# Fitting a helical minibinder to a restriction endonuclease

The target is a restriction endonuclease from Actinoplanes, or possibly one domain of it. Its site combines strands and loops bearing aromatic side chains, acidic groups and a proline-rich stretch.

Target sequence: MNDGYIFYLVGALNREVLAAALTDLTESEVDIGDDGQDDRNWAAPVSCTVTPLIGDLSWHLDIYFTDAVVKTPPTTVAVAFLAARLKTVVAYKEIPLPPSAFWLVDPHGARTRARIYEEDDGYQIDAVERPIAALPLAPVAVIEPWLRS

The binder is a 67-residue design with two helices.

Starting sequence: QLLRDFRQLLREFRRLLRRYRRAAGPADPRERAARLRRHARELRDFMRQLAAFIERYRRELRRRRRR

Backbone model:
Amino acid sequence: MNDGYIFYLVGALNREVLAAALTDLTESEVDIGDDGQDDRNWAAPVSCTVTPLIGDLSWHLDIYFTDAVVKTPPTTVAVAFLAARLKTVVAYKEIPLPPSAFWLVDPHGARTRARIYEEDDGYQIDAVERPIAALPLAPVAVIEPWLRS
Amino acid sequence: QLLRDFRQLLREFRRLLRRYRRAAGPADPRERAARLRRHARELRDFMRQLAAFIERYRRELRRRRRR
């Protein structure tokens, strides 16, 4: 069962656009807020907690579903949908290994493997396997095959 | 690089612990349930990553010992 999504944004966050996109994606009411915000609607079928990040990634999105959620598309569908609606690059981790293994999806649906490290001074996009127009400074490199579970 | 991956796992674990502490505080029962469900998901994912990291580390140690 899909319990939610964990996404990372490369770029600005428009909370109204995000809420509308998640509503369309899940066909359910969405609550969006900061971690620790006290006027959250925890009864909402979908909740999204946003956290600003430092470095090459700008926002962490913790998207959580209750039992009341109507639709829970697979991660690959959801990430492409959000990238297009938010007009930004969206990343997600490849579980389980390595923890630096990410996918990046651009607003046009192009997808690439990436190596992203979390360092003490923030996130670093160490490599992308294919060039991303929105990230022209990201180093292009061969990325080792990942193990999947 | 195993060391960078390990440091990244530790940061993820610290975030898990921070969220757990917030979920354990006084809260609306719906808020508490939502936070606990999130923690269960995050814990499952972390445990899968940790198990896979340990297996990768064991393979690396075996490779180095055959020199």

All structures and binding changes here are a model's predictions, not experimental observations. Each mutant is compared with the baseline, the best design so far. Residues belong to the binder unless marked as the target's.

## 1. Positions 8 and 41

Valine in place of Gln8, with lysine in place of Arg41, is predicted to be harmful. Gln8 hydrogen-bonds to the target's backbone at Pro99 and Glu118, while Arg41 forms a salt bridge with target Asp62. The mutant cannot be placed reliably, so its contacts are unknown and neither substitution can be singled out.

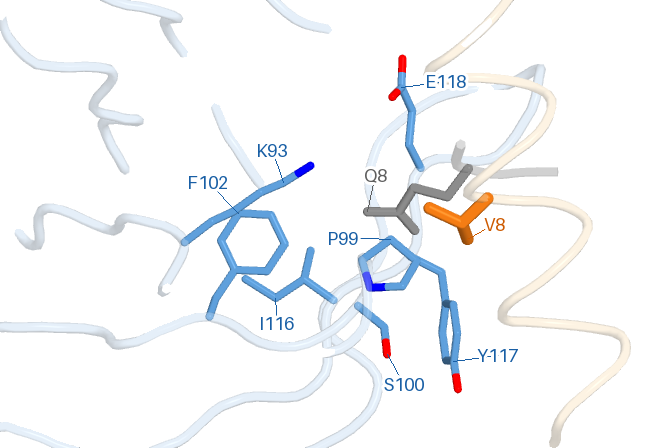
Valine (orange, new) in place of Gln8 (gray, old), with target residues in blue, including Pro99, Tyr117 and Glu118. In every panel, a dashed line is a polar contact in that particular model; the description keeps to bonds found in a majority of the models.

## 2. Positions 38 and 48

Methionine in place of Arg38 and alanine in place of Arg48 are together predicted to be beneficial. Arg38 touches only target Asp62, whereas Met38 also reaches target Trp42 and Tyr64; a flexible, nonpolar chain plausibly suits these rings. Ala48 keeps contact with target Pro96 but loses Ile95. This becomes the baseline.

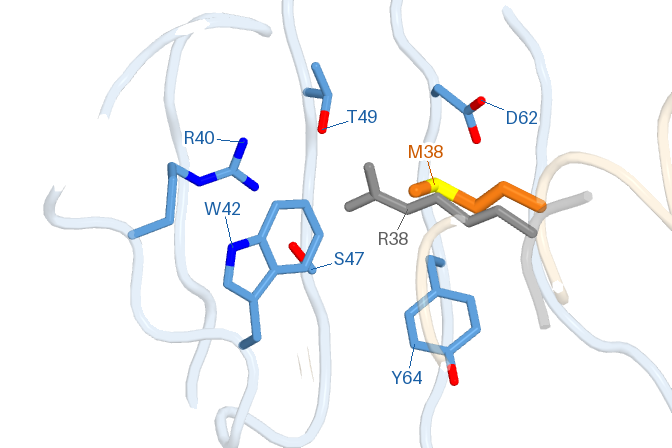
Methionine in place of Arg38, with target Trp42, Asp62 and Tyr64.

## 3. Positions 11 and 45

With lysine in place of both Arg11 and Asp45, the change is predicted to be deleterious. Lys11 preserves the contacts with target Glu118 and Asp120, and Lys45 still rests against target Ile95. Ala48 loses target Pro96, but otherwise the contacts offer little explanation.

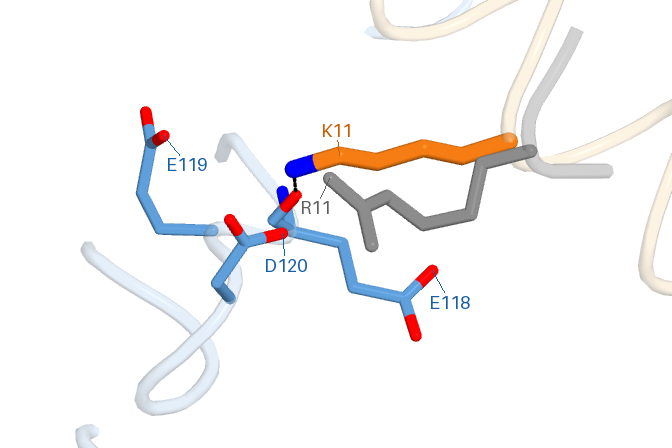
Lysine in place of Arg11, with target Glu118, Glu119 and Asp120.

## 4. Positions 34 and 42

Valine in place of Ala34, plus serine in place of Glu42, is predicted to be helpful. Val34 offers more nonpolar surface to the same target rings, Trp42 and Tyr64, although Met38 loses the former. Ser42 makes no lasting contact but removes a negative charge near target Asp62. Better packing or reduced repulsion could be responsible. Both substitutions join the baseline.

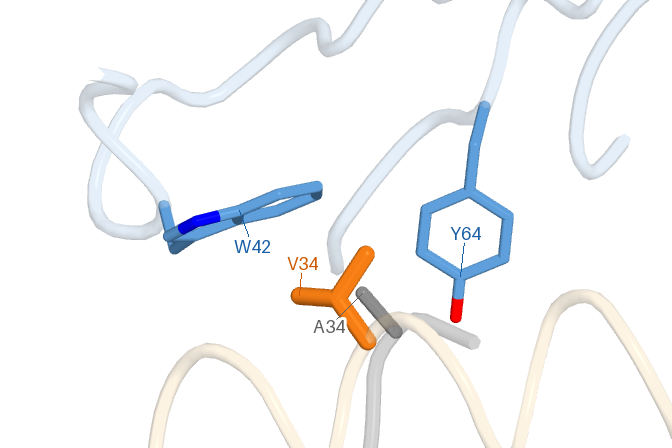
Valine in place of Ala34, with target Trp42 and Tyr64.

## 5. Positions 34, 38 and 48

Alanine in place of Val34, with arginine in place of both Met38 and Ala48, is predicted to be harmful. These reversions leave only Ser42 changed from the start. Position 34 loses target Tyr64, while Arg38 gains a salt bridge with target Asp62 and Arg48 meets target Ile95. An added salt bridge does not guarantee a better design.

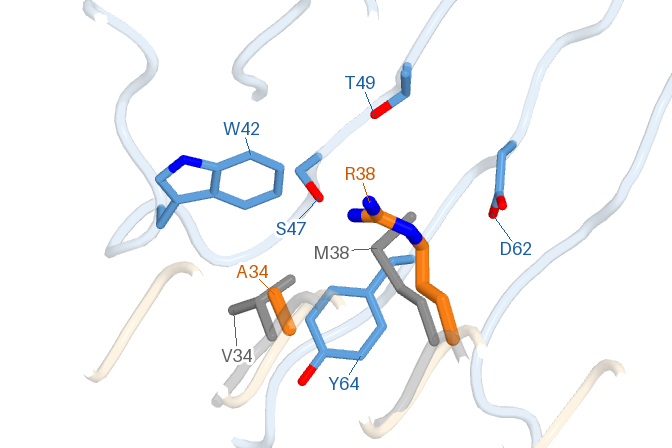
Arginine in place of Met38 and alanine in place of Val34, with target Trp42, Asp62 and Tyr64.

## 6. Positions 15 and 31

Asparagine in place of Arg15, alongside methionine in place of Glu31, is predicted to be deleterious. The short, uncharged Asn15 only grazes target Glu118, giving up a salt bridge. Met31 lies against target Trp42, as glutamate does. Either substitution could carry the cost.

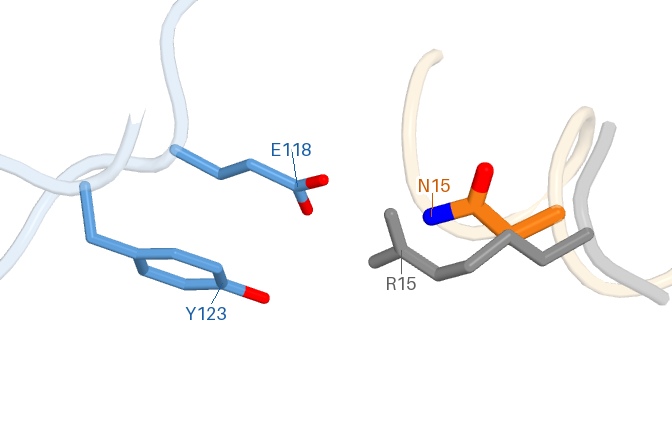
Asparagine in place of Arg15, with target Glu118 and Tyr123.

## 7. Positions 28 and 59

Asparagine in place of Asp28 and lysine in place of Arg59 are predicted to be neutral. Loop position 28 merely brushes target Trp42 in either form, and Lys59 loses contact with target Ser149. Both contacts seem peripheral, and the baseline stays.

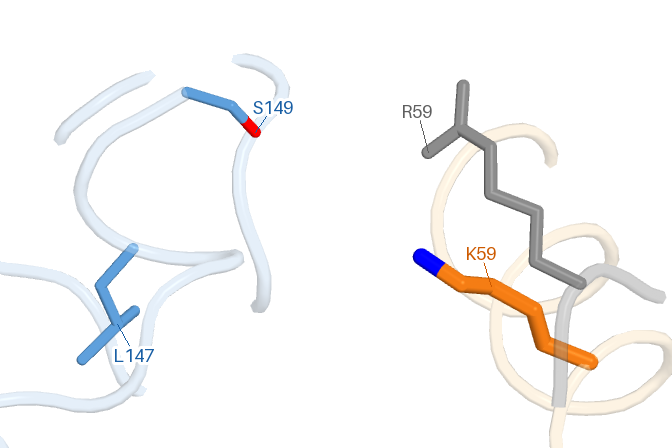
Lysine in place of Arg59, with target Leu147 and Ser149.

## 8. Position 9

On its own, arginine in place of Leu9 is predicted to be very harmful. Both side chains touch target Pro99, so the difference probably lies in chemistry. Leucine matches the nonpolar proline ring, whereas arginine brings a charge that is costly to shield from water.

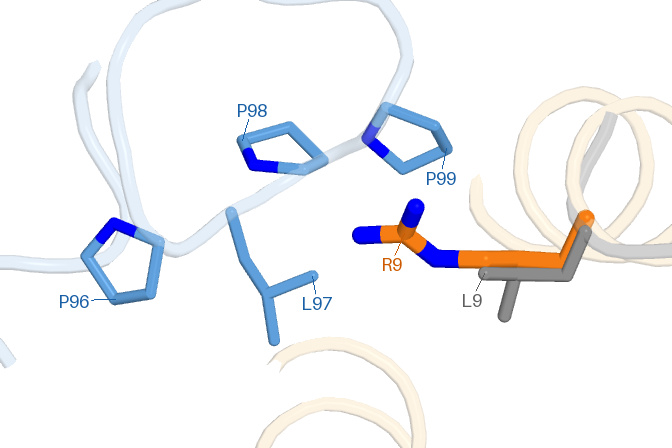
Arginine in place of Leu9, with target Pro96, Leu97, Pro98 and Pro99.

## 9. Positions 5, 11 and 31

Tyrosine in place of both Asp5 and Glu31, with aspartate in place of Arg11, is predicted to be strongly deleterious. No dependable binding arrangement emerges. In the baseline, Asp5 hydrogen-bonds to target Ser100, Glu31 meets target Trp42, and Arg11 pairs with target Asp120. Reversing that last charge could cause repulsion, though the bulky tyrosines may also contribute.

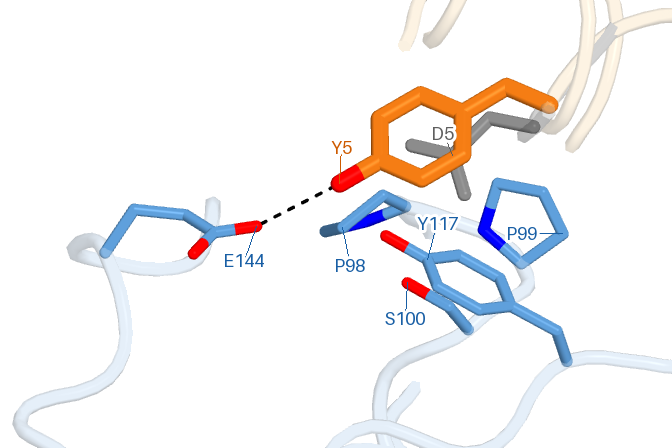
Tyrosine in place of Asp5, with target Pro99, Ser100 and Tyr117.

## 10. Position 41

Lysine in place of Arg41, this time alone, is predicted to be beneficial. Arginine bonds to target Asp62 and the backbone of target Asp3 and Ile63; lysine instead lies along target Gly4, Tyr5 and Ile6. Its slimmer tip may fit this strand better. Nearby, Arg35 switches its salt bridge from target Asp35 to Asp38. Lys41 is carried forward.

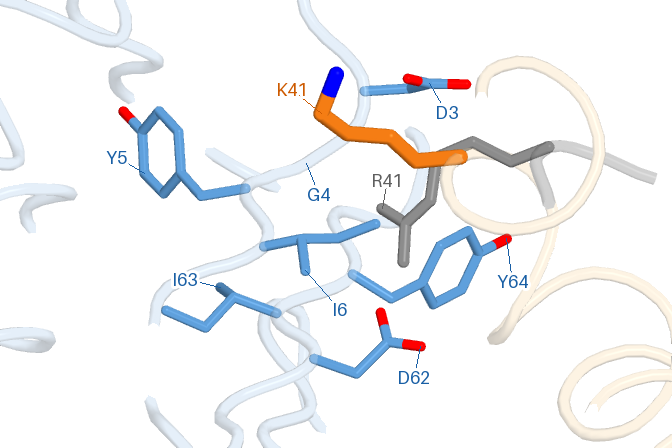
Lysine in place of Arg41, with target Gly4, Tyr5, Ile6 and Asp62.

## 11. Positions 5, 37 and 53

Glutamate in place of Asp5, glycine in place of Arg37 and tyrosine in place of Phe53 are jointly predicted to be helpful. Asp5 by now touches only target Pro99. The longer Glu5 spans target Pro98 to Ser100, hydrogen-bonding to the serine's side chain and backbone. Gly37 surrenders a hydrogen bond to target Tyr64, and Tyr53 just skims target Pro98. Glutamate's reach is a plausible but unisolated cause. All three enter the baseline.

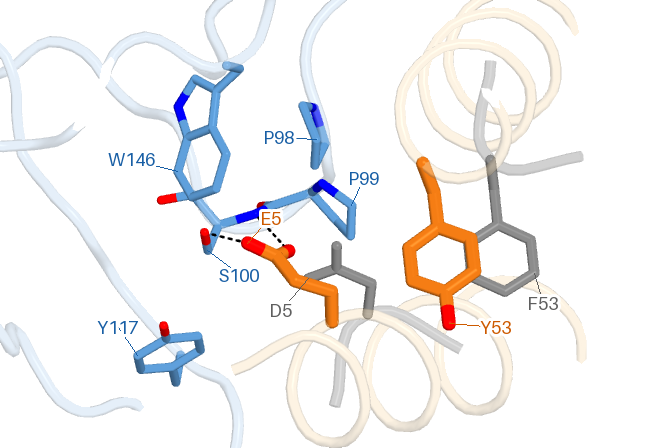
Glutamate in place of Asp5 and tyrosine in place of Phe53, with target Pro98, Pro99 and Ser100.

## 12. Positions 56 and 59

Alanine in place of both Arg56 and Arg59 is predicted to be harmless. Position 56 loses its salt bridge with target Glu144 but still meets target Trp146. Position 59 releases target Trp146 and Leu147, while Leu2 gains that tryptophan. The arginines appear dispensable, but without a gain the baseline stands.

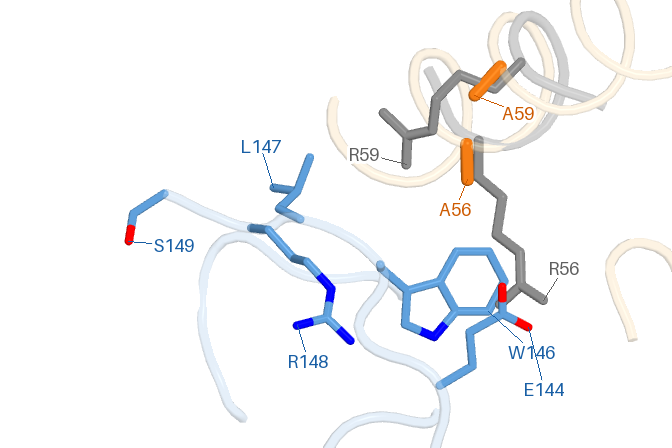
Alanine in place of Arg56 and Arg59, with target Glu144, Trp146 and Leu147.

## 13. Positions 2, 8 and 36

Phenylalanine in place of both Leu2 and Leu36, with valine in place of Gln8, is predicted to be neutral. Val8 lacks glutamine's hydrogen bonds but still touches target Pro99 and Tyr117. Phe2 reaches target Trp146, perhaps compensating, while position 36 remains off the interface. Valine at 8 is thus tolerated in this setting, though nothing is adopted.

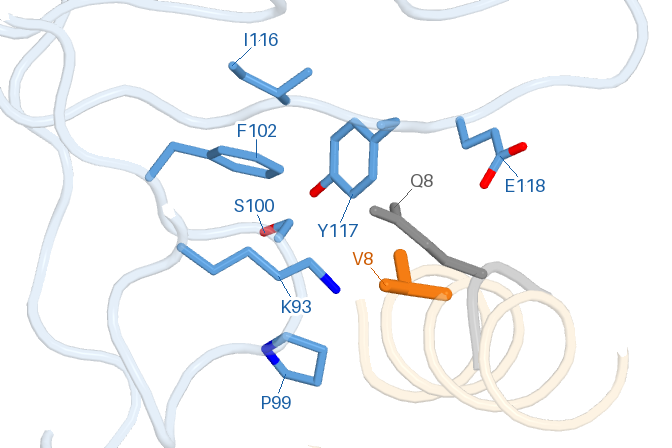
Valine in place of Gln8, with target Pro99, Tyr117 and Glu118.

## 14. Positions 31 and 34

Alanine in place of Glu31, combined with leucine in place of Val34, is predicted to be severely harmful. Ala31 no longer reaches target Trp42, Arg30 also loses that ring, and Leu34 keeps it but loses target Tyr64. Disturbed packing on this aromatic pair probably outweighs the salt bridges gained by Arg19 and Arg35.

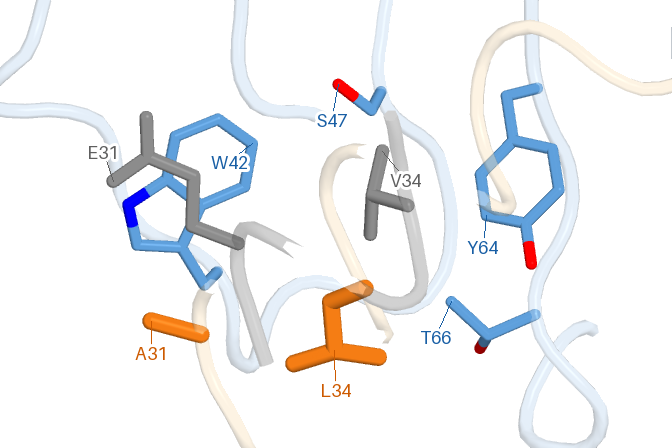
Leucine in place of Val34 and alanine in place of Glu31, with target Trp42 and Tyr64.

## 15. Position 15

Histidine in place of Arg15 is predicted to be harmless. A hydrogen bond to target Glu118 replaces the salt bridge, suggesting that a polar group within reach can serve without a full charge. The baseline is unchanged.

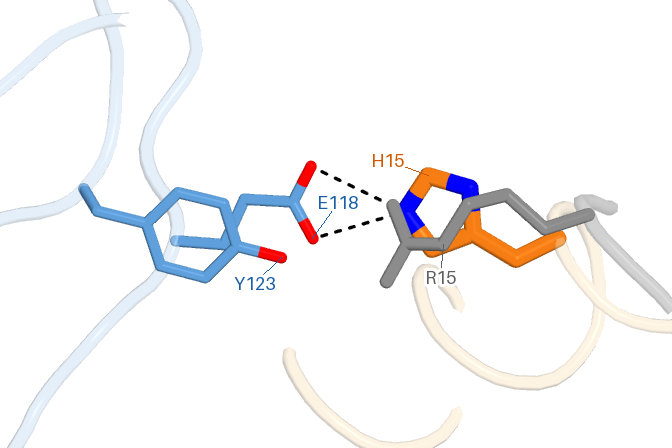
Histidine in place of Arg15, with target Glu118 and Tyr123.

## 16. Positions 15 and 56

Together, histidine in place of Arg15 and alanine in place of Arg56 are predicted to be neutral. His15 again bonds to target Glu118, and Ala56 keeps target Trp146 while losing Glu144. Neither salt bridge seems essential, and the baseline is retained.

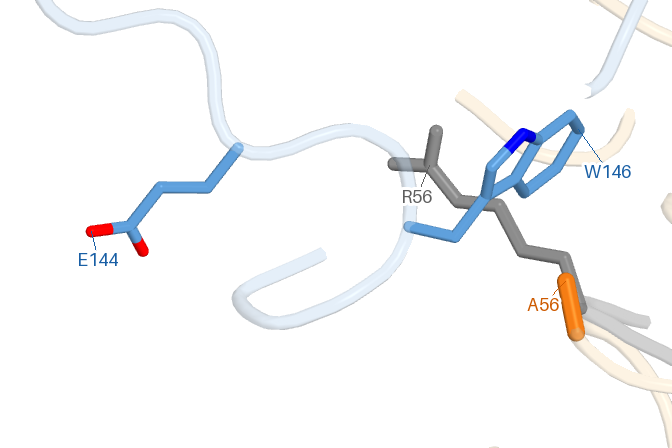
Alanine in place of Arg56, with target Glu144 and Trp146.

## What the target wants

The best design is mutant 11, carrying Glu5, Val34, Gly37, Met38, Lys41, Ser42, Ala48 and Tyr53. It is predicted to bind far better than the start, with a confidently modelled interface.

Final sequence: QLLREFRQLLREFRRLLRRYRRAAGPADPRERAVRLGMHAKSLRDFMAQLAAYIERYRRELRRRRRR

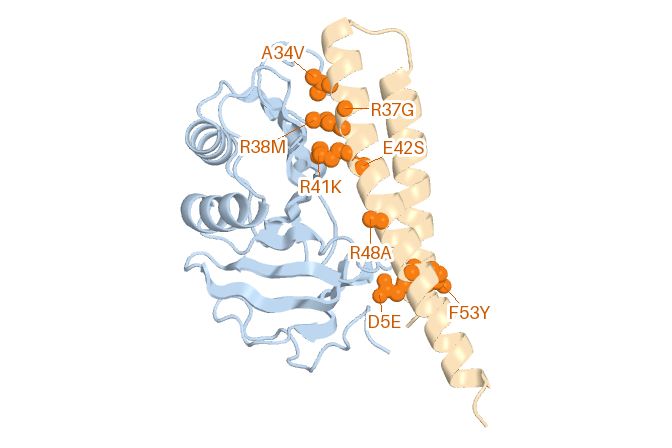
The final complex, with the target pale blue, the binder pale orange and side chains differing from the start as orange spheres.

On the first helix, the predictions favor leucine over arginine at 9, against target Pro99. They also favor, less directly, glutamate at 5 reaching target Ser100, arginine at 11 facing target Asp120, and a side chain at 15 that can bond to target Glu118.

On the second helix, they favor nonpolar Val34 and Met38 against the target's aromatic patch, with Glu31 retained beside target Trp42. Lysine is preferred at 41, where in the final model it pairs with target Asp62 and bonds to the backbone of target Tyr5 and Ile63. Small, uncharged residues suit 42 and 48, while 56 and 59 are permissive.

Only the preferences at 9 and 41, and the tolerance of histidine at 15, rest on single substitutions. The predictions argue most clearly against arginine at 9 and, more tentatively, against acidic residues at 11 or 42 and changes that loosen packing on target Trp42 and Tyr64.